User: Which surface of this bacterial ArsR-family transcriptional regulator does the nanobody cover?

Target: MEFDSAISAFSALSQETRLQALRLLVKKGPGGLSAGALAEALGVSAPTMSFHLKELANAGLVLSRKTGRSVIYAADYAGVRALVDFLLADCCQGDPRLCGPYVIKEKQETAV

Starting nanobody: QVQLQESGGGLVQAGGSLRLSCAASGRTSSIITMGWFRQAPGKEREFVATVRWSDGNTVYADFVKGRFTLSRDNAKNMVYLQMNSLKPEDTAVYYCGALLLDFDEDDGGDDWYWGQGTQVTVSS

The predicted pose of the binder on its target:
Amino acid sequence: MEFDSAISAFSALSQETRLQALRLLVKKGPGGLSAGALAEALGVSAPTMSFHLKELANAGLVLSRKTGRSVIYAADYAGVRALVDFLLADCCQGDPRLCGPYVIKEKQETAV
Amino acid sequence: QVQLQESGGGLVQAGGSLRLSCAASGRTSSIITMGWFRQAPGKEREFVATVRWSDGNTVYADFVKGRFTLSRDNAKNMVYLQMNSLKPEDTAVYYCGALLLDFDEDDGGDDWYWGQGTQVTVSS
């Protein structure tokens, strides 16, 4: 992930509704939720929710698909993973206690 | 971690009014949204209205807009649903719900916490 992409992702997450929406979608899984369901759950208008979901999509954090007349949003798990990998690249000083379970992939590439 | 206690249901004639109340207790600092859902016999639970706890913004289902008003008392962790111009189609069990997003984890449960429900019956 390039620096400009990381900046865009963090800017998109630096807003209460967008952060809450991403957390709901991550927990929901690949099945996702409609913009309407997110608006109801988060107590915002449908146009406001659609704006926030567009911002998250533009930042590579959510995906959308059309199902009949509805648009379903889901977390882009590859995008979310890429952002976390960007933050933790070379940051742990080779010590898994600094990064905990996330470092397992980098620290234990030769592990079973 | 959150307990919800509903009250205010009952029997009313068409065109009448009822006011539902819901009190939240327990880990209420993590609530981001509270509101009301309803379930008629043989139907799925459906959205009625929610209020966003941080700013008080409310959202209503299309079928209740203009007839129902959701309000809150933040200090007491309560929400109220004022239901006016009630129709027989509004007959259902009304559930108070609270959405919590907390990283302390949820071992496979729903993010929503629900009350026991209160019956609203609207006679023609």

Expert: It covers a helical face bearing target E16, T17, Q20, R23, L24 and K27, plus the helix ending in E40, A41 and L42 and the following loop at G43 and V44. The nanobody's CDR2 lies along that loop and reaches E16, CDR1 meets Q20 and A41, and CDR3 spans Q20 to K27 and also touches A41. Numbering is sequential along each chain, and all mutations are in the nanobody.

Nothing here is measured in a lab: the structures are predicted, and each effect is judged by how a model rates the interface.

User: What does I32L/V59I do?

Expert: Computed binding goes down sharply. I32 in CDR1 originally rests on target Q20, and V59 in CDR2 on G43 and V44, but the variant has no reliable pose. Both swaps stay hydrophobic, so shape may be the problem at either site.

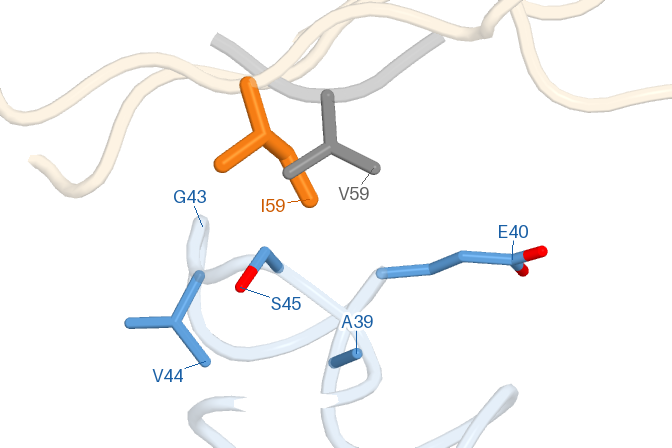
V59I near target E40, G43 and V44, with the old side chain gray, the new one orange and target residues blue. Throughout, dashed lines are the polar contacts of just the one model drawn; the description keeps to bonds found in a majority of the models.

User: And I32L/D55G?

Expert: It ranks far worse than the start, with no dependable pose. D55 in CDR2 has no lasting target contact. Suspicion falls on the recurring leucine, which branches farther from the backbone than isoleucine, though glycine could also loosen CDR2.

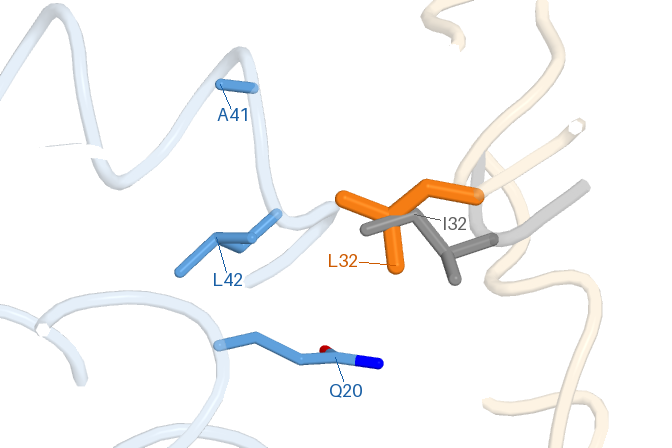
I32L beside target Q20, A41 and L42.

User: What about T33S/F103Y?

Expert: This pair ranks better and becomes the working design. In CDR1, serine keeps threonine's hydrogen bond to the backbone of target A41 but gives up the packing there. In CDR3, F103 lies against target R23, whereas tyrosine only grazes it. Nanobody R52 gains packing on E16. These contacts don't clearly explain the gain or say which mutation brings it.

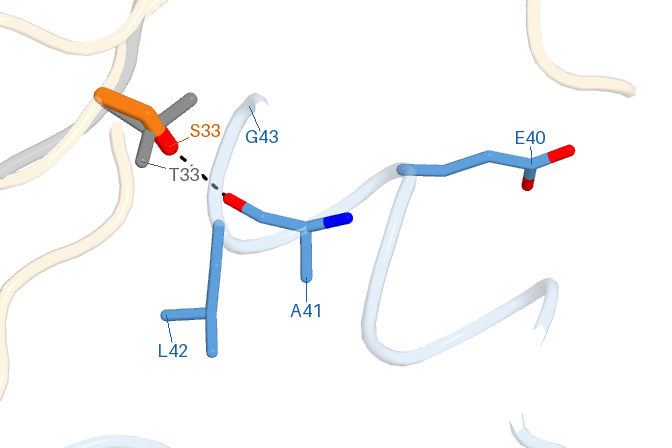
T33S beside target E40, A41 and L42.

User: How does R52I/N57S fare?

Expert: It scores far below the working design. In CDR2, R52 forms a salt bridge with target E16, hydrogen-bonds to T17, Q20 and the L42 backbone, and packs on E16, G43 and V44. N57 bonds to the G43 backbone. The variant cannot be placed confidently, perhaps because isoleucine offers no polar group and serine has less reach.

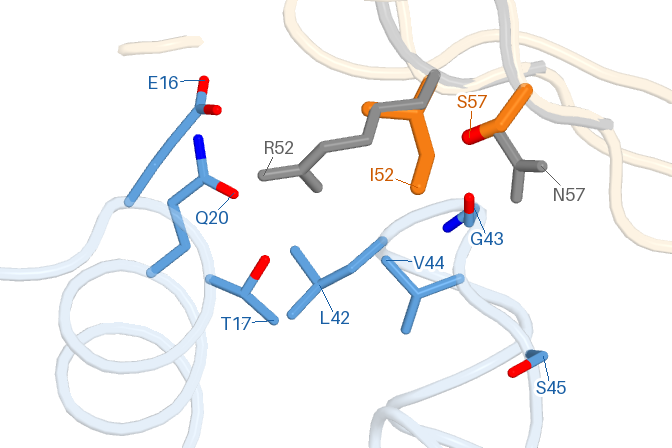
R52I/N57S laid onto the earlier pose, near target E16, Q20 and G43.

User: What happens with I32T/E105D?

Expert: The pair is predicted to be very damaging, and its pose is uncertain. E105 in CDR3 has no consistent target contact. Threonine puts a hydroxyl where I32 packs against target Q20, a plausible but unisolated cause.

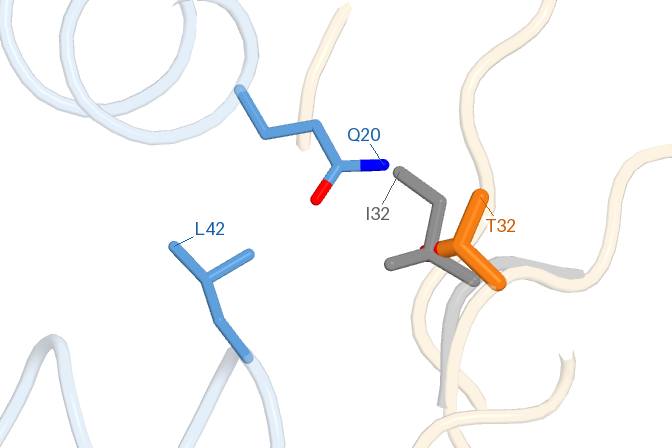
I32T laid onto the earlier pose, by target Q20 and L42.

User: And R52E/Y103Q?

Expert: Computed binding falls steeply, and no clear pose emerges. Glutamate would put a negative charge beside target E16. That repulsion seems a likelier cause than replacing Y103, which only brushes R23.

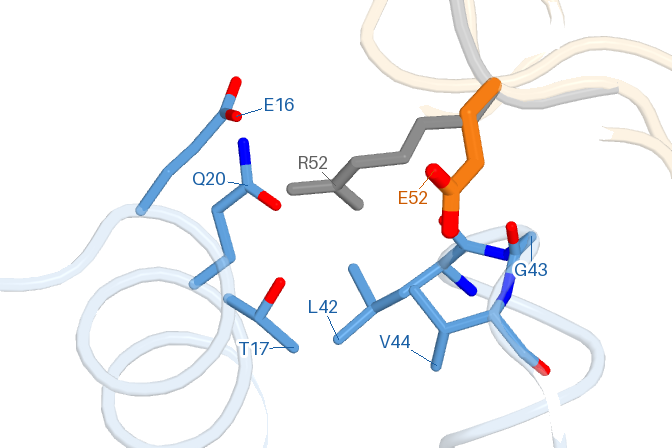
R52E laid onto the earlier pose, near target E16, T17 and Q20.

User: What does I32H/R52L do?

Expert: It ranks far worse, without a trustworthy pose. Histidine brings a polar ring to the contact with target Q20, and leucine cannot make R52's hydrogen bonds. Either could be responsible.

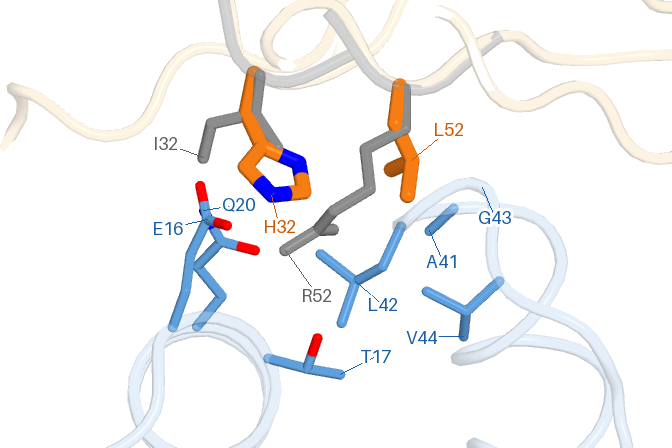
I32H/R52L laid onto the earlier pose, near target E16, Q20 and L42.

User: How about I32V?

Expert: It is predicted to strengthen binding and joins the working design. Valine still packs on target Q20. Like isoleucine, it is nonpolar and branches next to the backbone, so it may simply be a smaller, neater fit. The contacts alone don't explain the gain: R52 loses its packing on target E16, and nanobody D111 its salt bridge with K27.

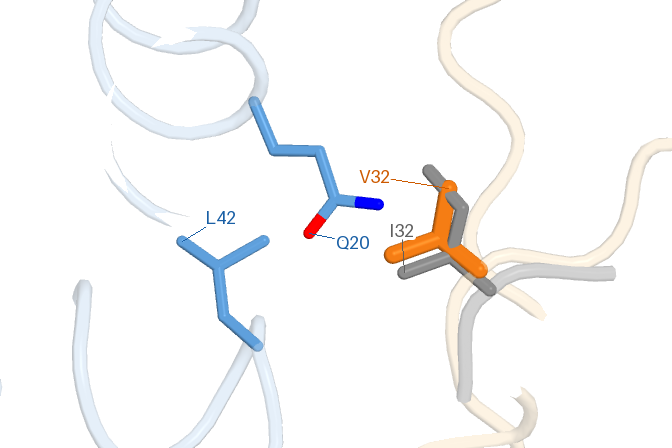
I32V beside target Q20 and L42.

User: And G109R?

Expert: It is predicted to be tolerated, ranking about level, and is not kept. G109 in CDR3 skims target K27, while arginine finds no steady partner. D111 regains its salt bridge with K27, to no evident benefit.

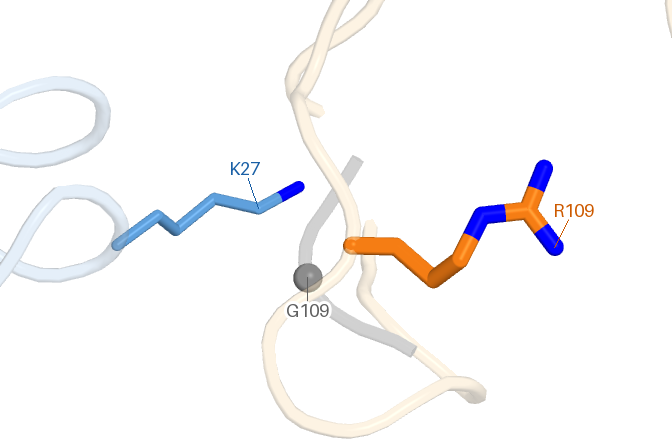
G109R near target K27.

User: What comes of S54D/Y103H?

Expert: The variant scores far below the working design and has no settled pose. S54 in CDR2 hydrogen-bonds to target E16, which aspartate would probably repel. Histidine replaces only a faint contact with R23, but may share the blame.

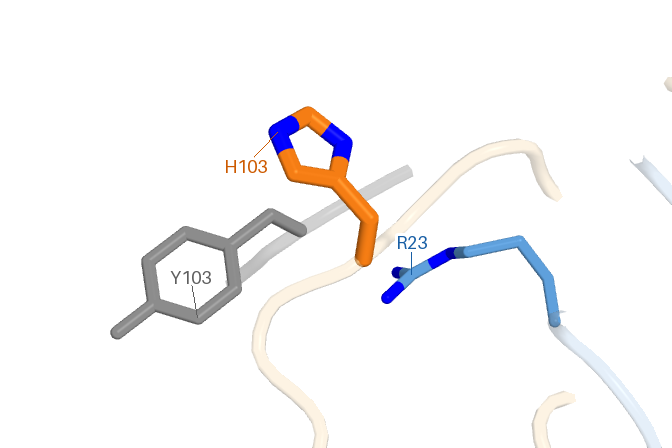
Y103H laid onto the earlier pose, beside target R23.

User: What about V59A?

Expert: Computed binding goes down a long way. Alanine still touches target G43 but loses V44. As this mutation comes alone, it suggests that position 59 needs enough nonpolar bulk to cover both.

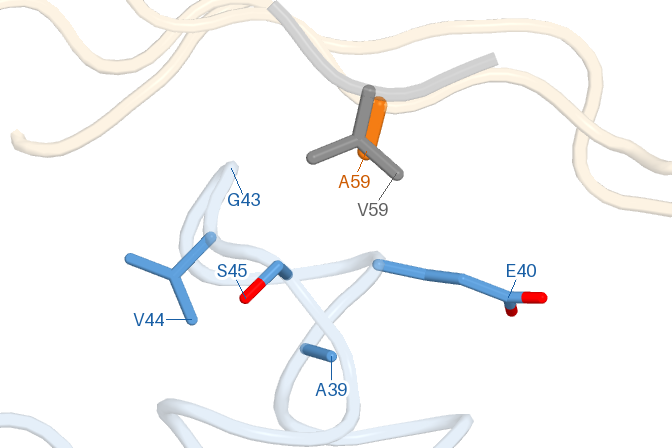
V59A near target E40, G43 and V44.

User: And S33L/L99V?

Expert: It is predicted to weaken binding greatly, leaving the pose unresolved. Both positions meet target A41. Leucine removes S33's hydrogen-bonding hydroxyl, while valine shortens the CDR3 side chain that packs there, so either may matter.

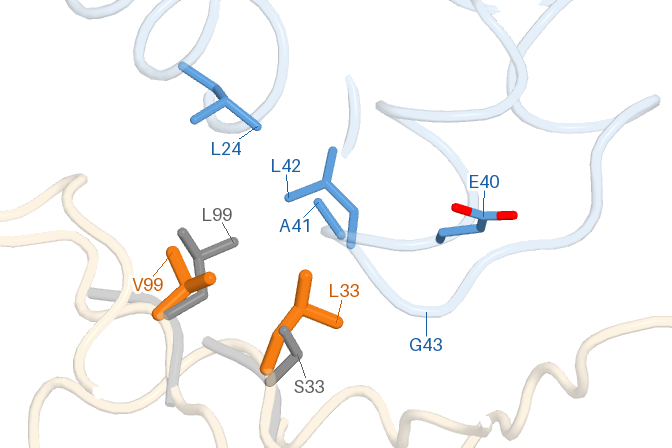
S33L/L99V laid onto the earlier pose, near target L24, A41 and L42.

User: How does S33W/W112Y do?

Expert: This one ranks far worse, with no credible pose. Tryptophan at 33 may crowd target A41, where serine bonds to the backbone. Tyrosine also shrinks the ring that W112 in CDR3 lays on A41, and the two effects can't be separated.

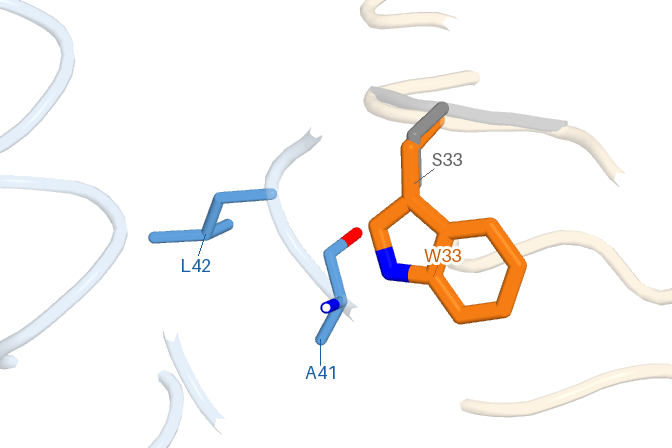
S33W laid onto the earlier pose, beside target A41 and L42.

User: What does G109R/D111P do?

Expert: It is predicted to be advantageous, and both mutations enter the working design. Proline packs on target L24 and K27, as aspartate does, and R109 only skims K27. Since G109R alone makes little difference, D111P probably drives the gain, by itself or together with the arginine. Proline may stiffen CDR3 and suit the hydrophobic L24 better than a charge does.

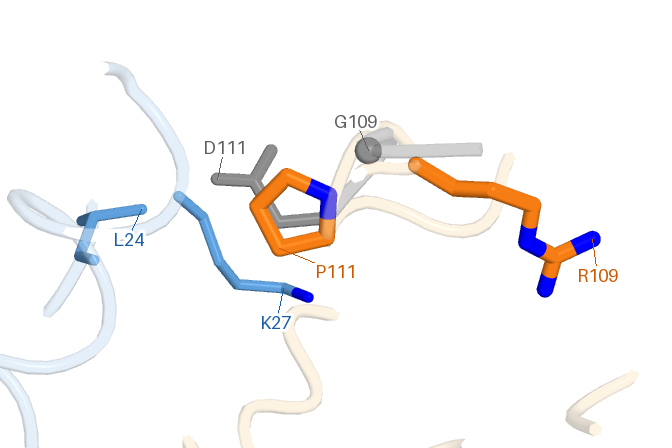
G109R/D111P near target L24 and K27.

User: And S33G/L99I?

Expert: Computed binding drops heavily, and the pose is unreliable. Glycine has no hydroxyl for the backbone of target A41, and isoleucine reshapes L99's contact with that same residue. Either change could unsettle the fit.

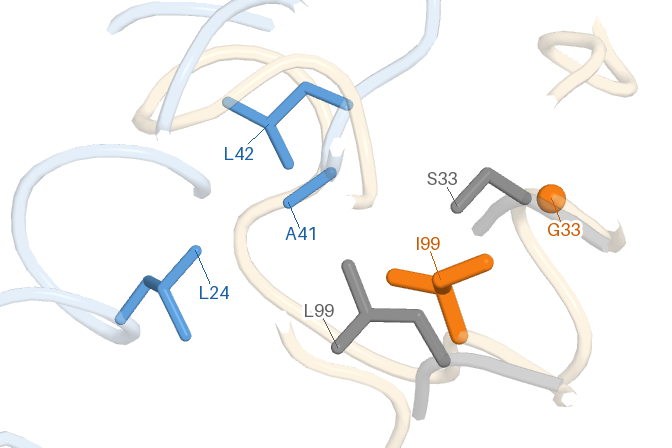
S33G/L99I laid onto the earlier pose, near target L24, A41 and L42.

User: What about N57R?

Expert: It scores far below the working design. Asparagine's hydrogen bond to the backbone of target G43 gives way to a glancing touch, and nanobody V59 loses a contact with E40. Arginine is probably too long for this close approach to the loop.

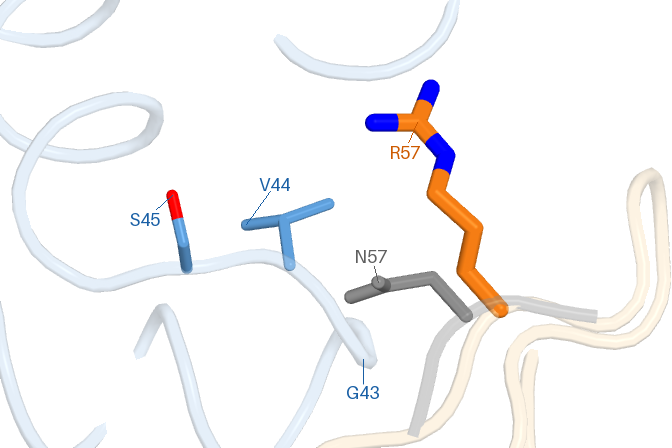
N57R beside target G43, V44 and S45.

User: How does L101Y fare?

Expert: It is predicted to be severely damaging. L101 in CDR3 nestles among target Q20, R23 and L24, and its backbone hydrogen-bonds to R23. With tyrosine there is no convincing pose, suggesting that the larger, polar-tipped ring does not fit.

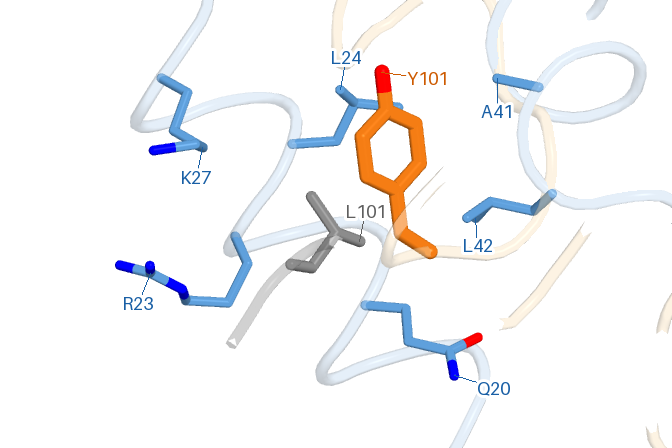
L101Y laid onto the earlier pose, among target Q20, R23 and L24.

User: And R52H/D102Q?

Expert: It ranks about the same, so the working design stands. Histidine keeps the hydrogen bond to target Q20 and packs on L42 and G43, but lacks arginine's links to E16, T17 and V44. Position 102 in CDR3 grazes R23 either way. Nanobody S33 gains packing on L42 and T50 a bond to the G43 backbone, while V59 loses E40. The new contacts may compensate, so the E16 salt bridge looks dispensable in this pairing.

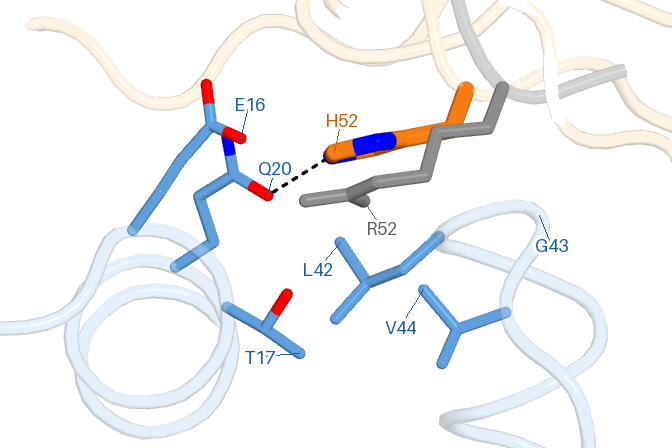
R52H near target Q20, L42 and G43.

User: Which design is best overall?

Expert: The one carrying I32V/T33S/F103Y/G109R/D111P, which ranks far better than the start and has a confidently predicted interface.

Final nanobody: QVQLQESGGGLVQAGGSLRLSCAASGRTSSIVSMGWFRQAPGKEREFVATVRWSDGNTVYADFVKGRFTLSRDNAKNMVYLQMNSLKPEDTAVYYCGALLLDYDEDDGRDPWYWGQGTQVTVSS

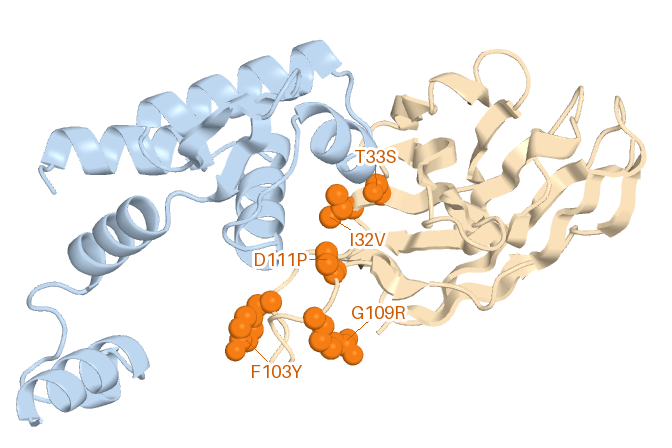
The final complex, with the target pale blue, the nanobody pale orange and side chains that differ from the start as orange spheres.

User: What does this target want from a binder?

Expert: The predictions favor close-fitting nonpolar side chains: V32 on target Q20, V59 on G43 and V44, L101 among Q20, R23 and L24, and P111 on L24 and K27. Nanobody L99 and W112 cover A41, though they change only in paired mutations.

They also favor short polar side chains for the target's exposed backbone, with S33 bonding to A41 and N57 to G43. Position 52 seems to need a hydrogen-bond donor that reaches Q20, either arginine or, alongside D102Q, histidine. The final design also has S54 bonding to target E16, T50 and framework F47 meeting E40, and D107 pairing with K27, though no variant isolates these.

The clearest things to avoid are alanine at 59, arginine at 57 and tyrosine at 101. Paired mutations argue less directly against acidic side chains facing target E16, aliphatic ones at 52, leucine or polar residues at 32, and losing the hydroxyl at 33.